The target is the putative type 4B encapsulin shell protein PF1875 from Pyrococcus furiosus.

Target sequence: MENNNIMSQVKEIIEAAIKELEDDGFEPDIILAGPIFIRYLPEDVRLKVYEIEELGSDAIIADSKYLGQIKKAAKRISIDPLLQEKEWEKIIEEIPTQE

Starting minibinder sequence: NDKKIVKIIEKIMFEIIKVYEKLEENEGGDGDLEKKLEKKLQKLFKKLFKNLKKLEGSKVYEKVQKDVMIFSIMSQAPGMSVKTIRAFFNRITQ

A model of the two together, with the target as the first chain:
Amino acid sequence: MENNNIMSQVKEIIEAAIKELEDDGFEPDIILAGPIFIRYLPEDVRLKVYEIEELGSDAIIADSKYLGQIKKAAKRISIDPLLQEKEWEKIIEEIPTQE
Amino acid sequence: NDKKIVKIIEKIMFEIIKVYEKLEENEGGDGDLEKKLEKKLQKLFKKLFKNLKKLEGSKVYEKVQKDVMIFSIMSQAPGMSVKTIRAFFNRITQ
Repeated sequence: MENNNIMSQVKEIIEAAIKELEDDGFEPDIILAGPIFIRYLPEDVRLKVYEIEELGSDAIIADSKYLGQIKKAAKRISIDPLLQEKEWEKIIEEIPTQE
Repeated sequence: NDKKIVKIIEKIMFEIIKVYEKLEENEGGDGDLEKKLEKKLQKLFKKLFKNLKKLEGSKVYEKVQKDVMIFSIMSQAPGMSVKTIRAFFNRITQ
């Protein structure tokens, strides 16, 4: 249940990053994803997926036609904010209500 | 030969990492140095892909092309840590 909600939010984040790149004139075709990010990667993503150990909970969506250009053809996204929110919700539920 | 070209590619990637380390050290500092370092990065990336093209048709091309592609994408990502880029480089060249 919680994984499906996070996976749906990850799909929205990926689609937003793709649209931002498309609005800038790029055609994203690749996602580099850390092992934690990949656990929540929707199966219907239409990007070529590479798992990169060092990225952890991060991912990078990119247009491979602009390799060697320093900026703008890639966007970094992270699942960390979604995971921290989930952990914070568990902590709050465990705290006894004093008032 | 292929081994020599691969070592040149690895050296260029290492030089790119050193430039990113200098850019981190210069953060918020000398704007002229920043522009100089960014021009150096452009030249290094151009040289990197030029050497990669020399490996086309070789047995090692697919692996090296993939490694260079990933390295280049990671370095394009805003806010990417030099530590992360260095860790990737160390893993693929061990």

All structures and outcomes were computed predictions, and nothing was measured in a laboratory.

In the first trial, the T84E variant showed essentially unchanged predicted binding. T84, on binder helix 4, had rested against target E54, whereas the glutamate formed a salt bridge with target R76. Nonpolar contacts lost elsewhere may have offset the new charge pair. The starting design remained the parent, the best design so far and the basis for the next trial.

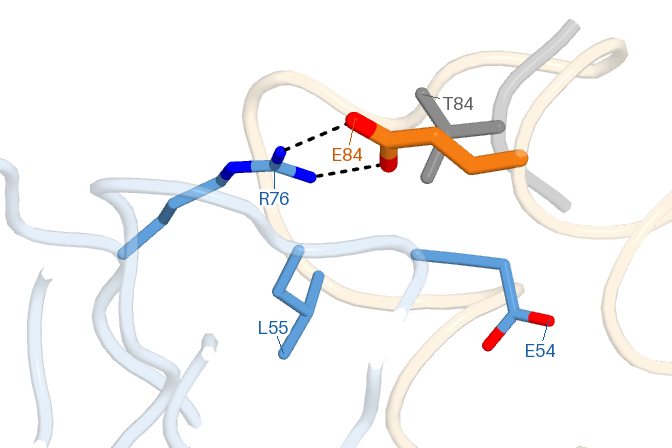
Binder T84E near target E54, L55 and R76, with the old side chain gray, the new one orange and target residues blue. Throughout, dashed lines are the polar contacts of just the one model drawn; some don't hold up in repeat predictions, and the text doesn't count them.

What M69K, A77W, P78D and R91K produced together was far weaker predicted binding. In the parent, binder M69 lay against target I30, Y50 and L67, binder A77 touched target I60, and binder R91 formed salt bridges with target E53 and E54. The variant could not be placed reliably, so its contacts were unknown. Charge at 69 or bulk at 77 may have disrupted hydrophobic packing, but no swap was isolated, and all were discarded.

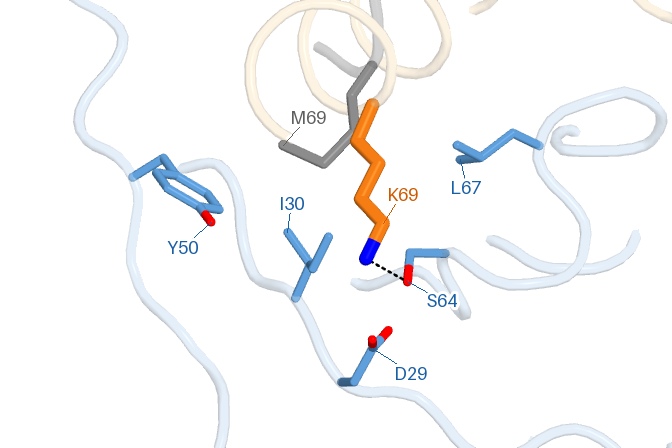
Binder M69K with target I30, Y50 and L67.

Our calculations indicated that Q76N was neutral toward complex formation. Q76, on binder helix 3, had leaned on target I70, while the shorter asparagine hydrogen-bonded to the backbone of target G68. Binder F45 and F49 lost contacts with that same target loop, perhaps cancelling the gain. The parent was retained.

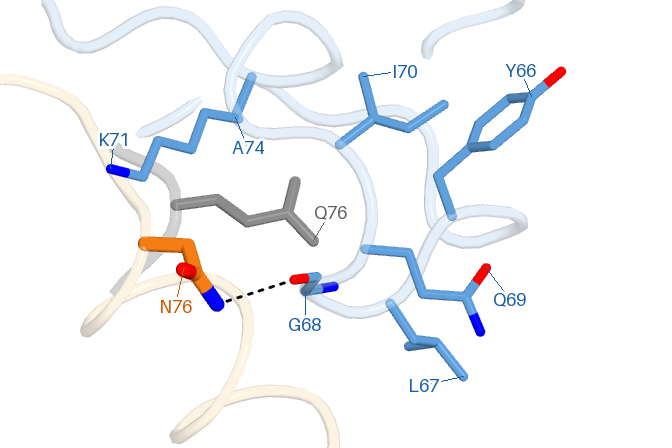
Binder Q76N beside target G68, Q69 and I70.

Carrying I5V, F49K, A77G and T93V, the binder was predicted to bind worse than the parent. Positions 5 and 93 had no lasting target contact before or after. On helix 2, binder K49 kept the phenylalanine's contact with target L67 but not G68, and binder G77 no longer reached target I60. Lost nonpolar surface at either position was a plausible cause, and the set was dropped.

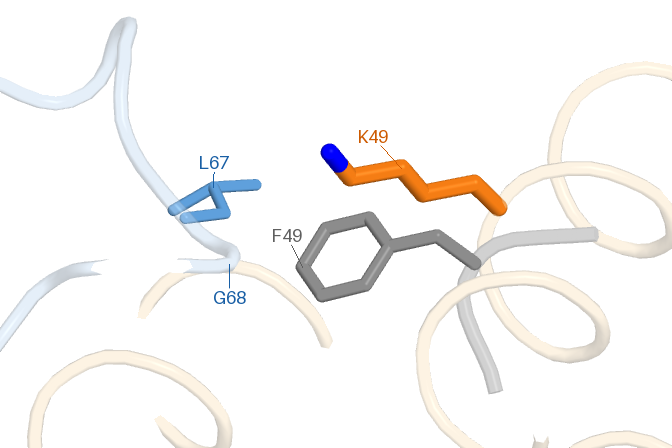
Binder F49K beside target L67 and G68.

On the next prediction, M74L would make binding no different. This helix 3 side chain moved from target I60 to target L32 and L55. One hydrophobic contact apparently served about as well as another, and the parent kept its methionine.

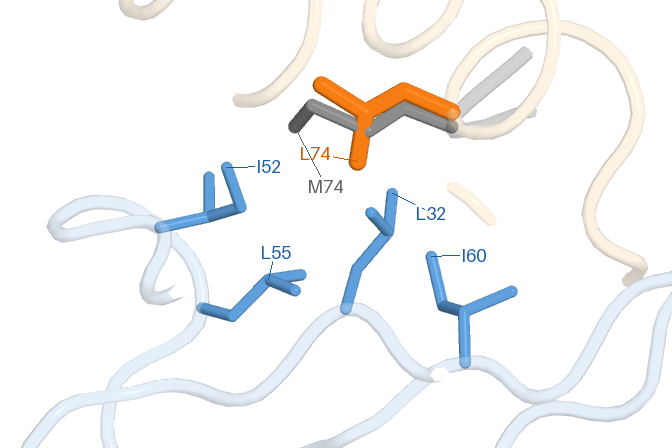
Binder M74L among target L32, I52, L55 and I60.

For this binder, F49W with F88N greatly hindered modelled binding. Binder W49 still met target L67 and exchanged target G68 for Q69. On helix 4, binder F88 had covered target I52 and E54, which the small, polar asparagine only grazed. Losing that ring was a likely cost, although the bulky tryptophan could also have contributed. Neither swap was kept.

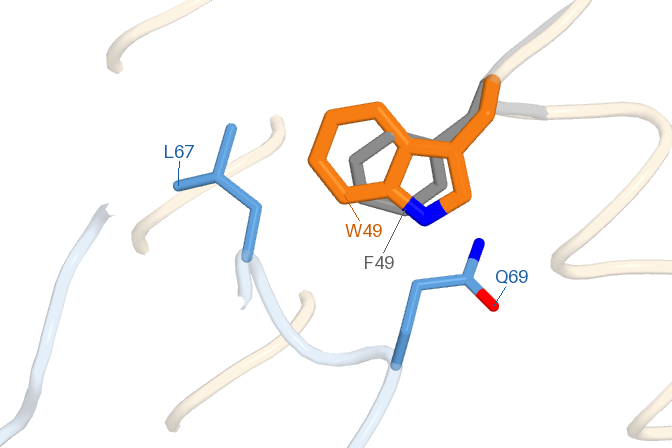
Binder F49W near target L67 and Q69, with the old binder superimposed on the new pose.

The variant with E38D and F49V showed about the same computed binding as the parent and was set aside. Binder E38 had only brushed target K71, whereas the aspartate formed a salt bridge with it. Binder V49 held target L67 but released G68. An aromatic ring at 49 thus seemed dispensable, unless the new polar contacts masked its loss.

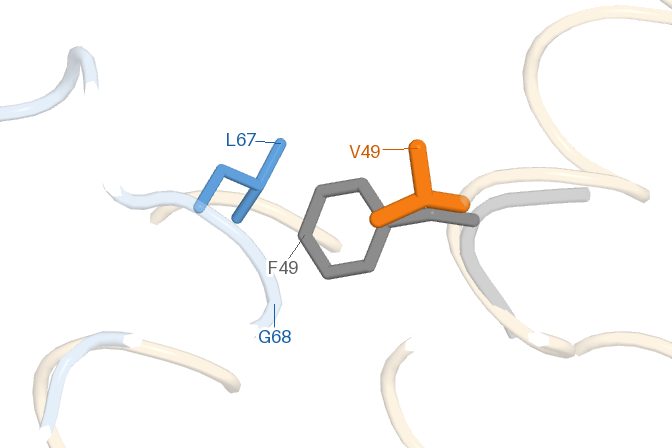
Binder F49V beside target L67 and G68.

What Q42M produced was unaltered predicted binding. Q42, on binder helix 2, had scarcely reached target I70, and the methionine found no steady partner. Added hydrophobicity presumably offered little with nothing to bury it against, and the parent stood.

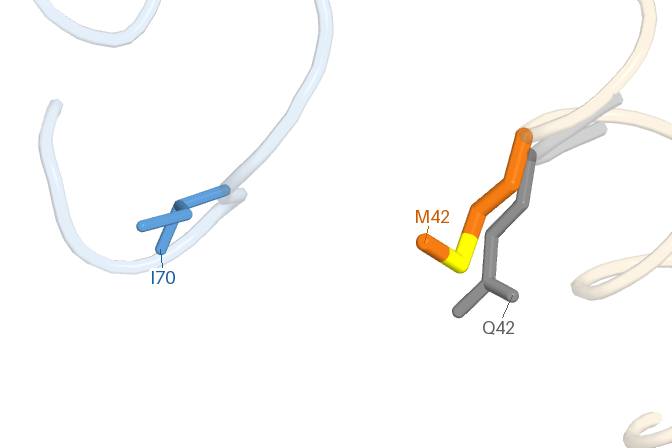
Binder Q42M near target I70.

Our calculations indicated that F88R disfavored complex formation. Binder F88 had lain against target I52 and E54, and the arginine still touched the former while forming a salt bridge with the latter. Elsewhere, binder F45 and I73 lost contacts. This single swap, which was rejected, suggested that a flexible, charged side chain could not replace the ring's packing, even with a complementary charge nearby.

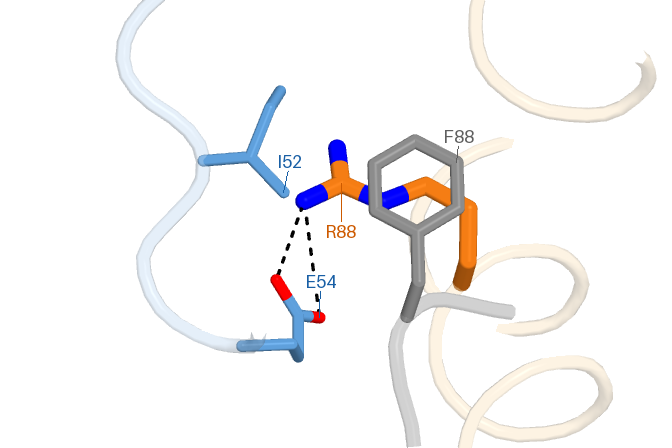
Binder F88R against target I52 and E54.

Carrying Q42E, F49K, Q76N and T84I, the binder probably bound worse than the parent in the prediction. Position 42 still only skimmed target I70, position 84 still met target E54, and position 76 traded target I70 for a hydrogen bond to the backbone of target Q69. Binder K49 lost the phenylalanine's hold on target L67 and G68. Lysine at 49 was again a suspect, though never tested alone, and the parent stayed.

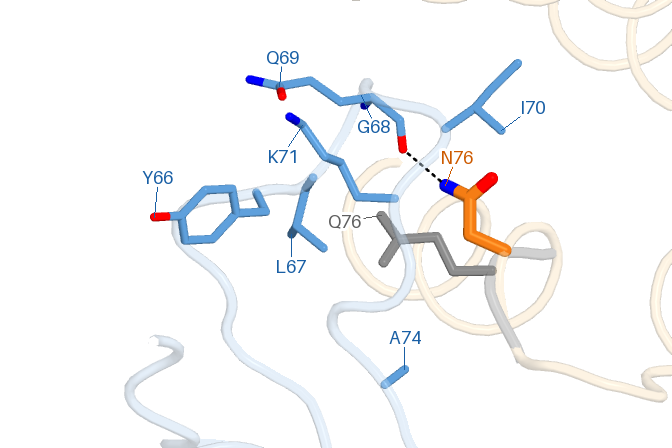
Binder Q76N alongside target G68, Q69 and I70.

According to the prediction, Q76Y would make binding weaker. Where the glutamine had touched target I70, the tyrosine spread across target G68 through K71 and hydrogen-bonded to the backbones of target Q69 and K71. However, binder F45 and F49 lost contacts with this loop. Similar losses had accompanied the neutral Q76N, so the contacts did not fully explain the decline. The tyrosine was not kept.

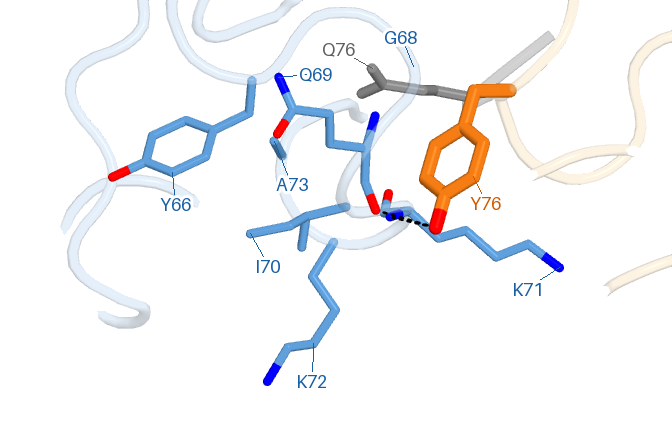
Binder Q76Y with target G68, Q69, I70 and K71.

For this binder, Q76E helped predicted binding, and the variant became the parent. The glutamate gave up packing against target I70 for a hydrogen bond to the backbone of target G68, leaving the other contacts intact. Asparagine had also bonded there without benefit. The advantage may therefore have come from a carboxylate, a strong acceptor for backbone NH groups, reaching the loop without disturbing binder helix 2.

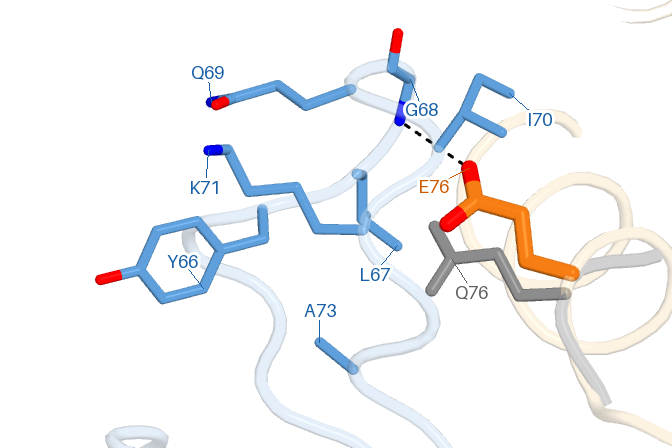
Binder Q76E with target L67, G68, Q69 and I70.

The M80H variant showed unchanged modelled binding relative to this new parent and was not adopted. M80, in the binder loop between helices 3 and 4, had contacted target L55, I60 and R76, while the histidine merely grazed target R76. Binder P78 gained a contact with target K72. The methionine's packing appeared to be expendable.

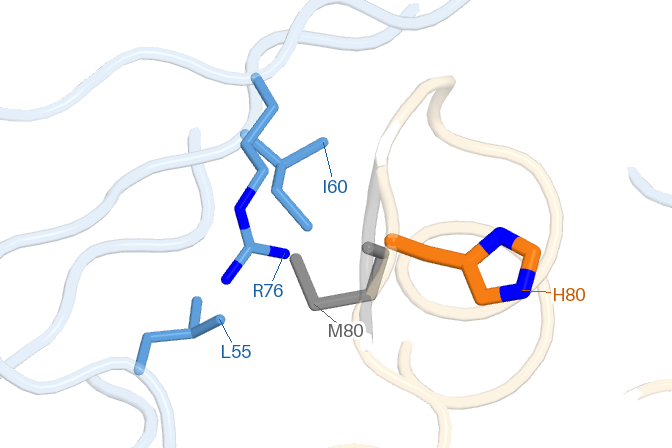
Binder M80H near target L55, I60 and R76.

What A77V and M80L produced together was tighter predicted binding, and both entered the parent. Binder A77 had reached only target I60, but the branched valine also met target strand residues A74, K75 and R76. Binder L80 retained target L55 and R76 while letting go of target I60. Fuller packing by the valine was an attractive explanation, although neither swap was tested alone.

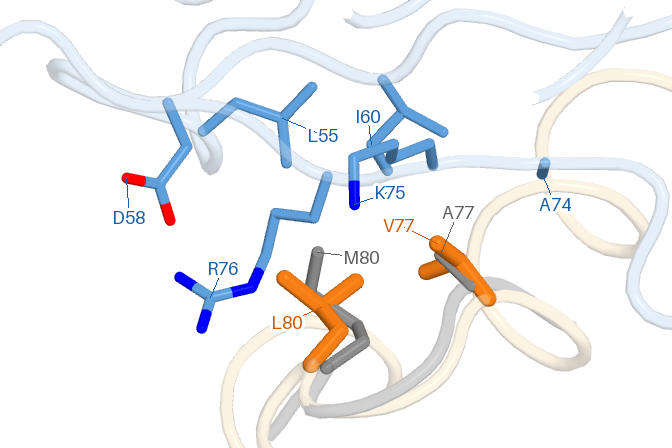
Binder A77V and M80L among target L55, I60, A74, K75 and R76.

Our calculations indicated that Q42K, S72T, S75A and V82A were jointly neutral toward complex formation. Binder K42 and T72 settled against target I70 and L67, respectively, which their predecessors had hardly touched. Positions 75 and 82 made no steady target contact. Binder E76 added hydrogen bonds to the target loop's backbone, yet the richer contacts brought no clear gain, and the parent was unchanged.

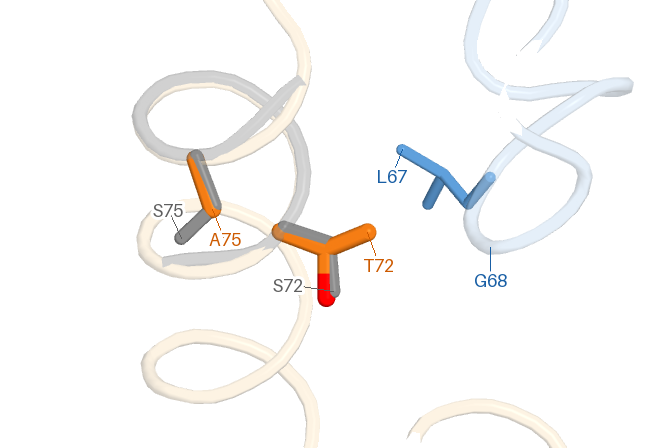
Binder S72T and S75A with target L67 and G68.

Carrying E25A, E38Y, Q42K and S72T, the binder was predicted to bind slightly better than the parent, which it replaced. Binder K42, T72 and E76 repeated their contacts from the preceding trial, and position 25 on helix 1 stayed out of the interface. Binder Y38 lay against target I70, whereas the glutamate had lacked a steady partner. Covering this hydrophobic side chain may have supplied the small gain, but the two trials also differed at binder positions 25, 75 and 82.

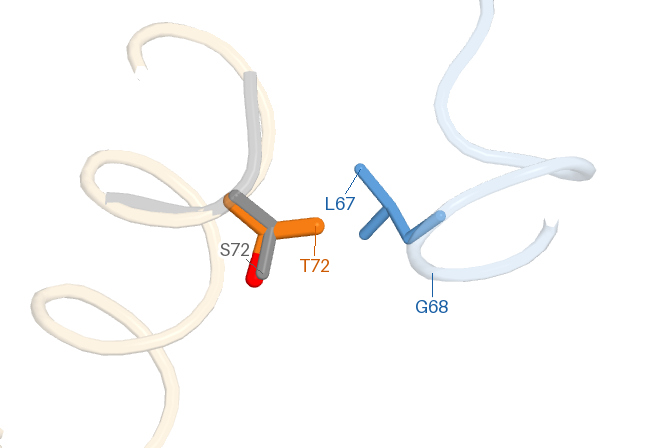
Binder S72T beside target L67 and G68.

On this prediction, K42V, F45V, I73F and L80D would together make binding weaker. Binder V42 largely withdrew from target I70, while binder V45 still touched target G68 and I70. At position 73 on helix 3, the phenylalanine lost the isoleucine's contacts with target L32 and I60 and reached target S64 and A74 instead. Binder D80 lost the leucine's contacts with target L55 and R76. A poorly fitting ring or a charge beside hydrophobic residues could have been responsible, but the effects were not separable, and all four swaps were dropped.

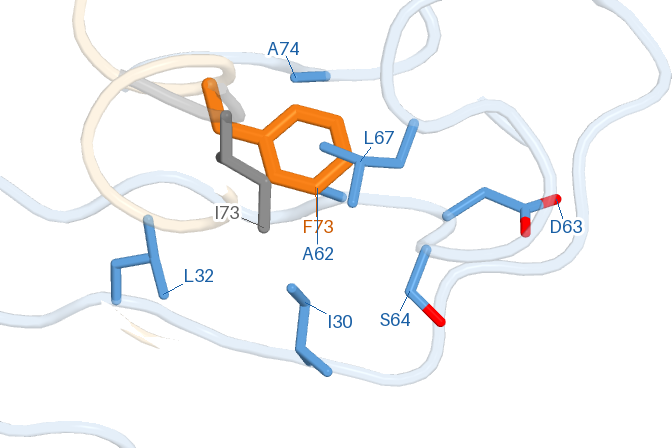
Binder I73F among target I30, L32, A62, S64, L67 and A74.

The best design overall carried E25A, E38Y, Q42K, S72T, Q76E, A77V and M80L. It was predicted to bind far better than the starting design, with a confidently modelled interface.

Final sequence: NDKKIVKIIEKIMFEIIKVYEKLEANEGGDGDLEKKLYKKLKKLFKKLFKNLKKLEGSKVYEKVQKDVMIFTIMSEVPGLSVKTIRAFFNRITQ

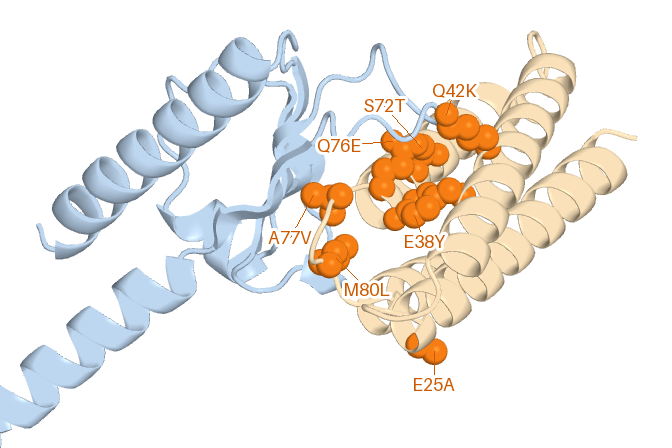
The final complex, with the target pale blue, the binder pale orange and side chains that differ from the start as orange spheres.

The predictions favored a hydrophobic face on binder helix 3, where M69, I70, I73 and M74 covered the target surface formed by I30, L32, Y50, I52, L55, I60, A62 and L67. Beside it, they favored glutamate at binder position 76 to hydrogen-bond with the target backbone from G68 to I70, and the aliphatic pair V77 and L80 in the binder loop. On binder helix 4, phenylalanine was preferred at 88 over target I52, while binder R91 paired with target E53 and E54. On binder helix 2, Y38, L41, K42 and F45 gathered around target I70, and a nonpolar residue at 49 met target L67.

The predictions argued against arginine at binder position 88 and tyrosine at 76. Less certainly, because the swaps came in groups, they disfavored lysine at 49 or 69, glycine or tryptophan at 77, phenylalanine at 73, aspartate at 80 and asparagine at 88. Extra salt bridges or contacts were not enough in themselves, and the favored designs added to the interface while preserving its hydrophobic center.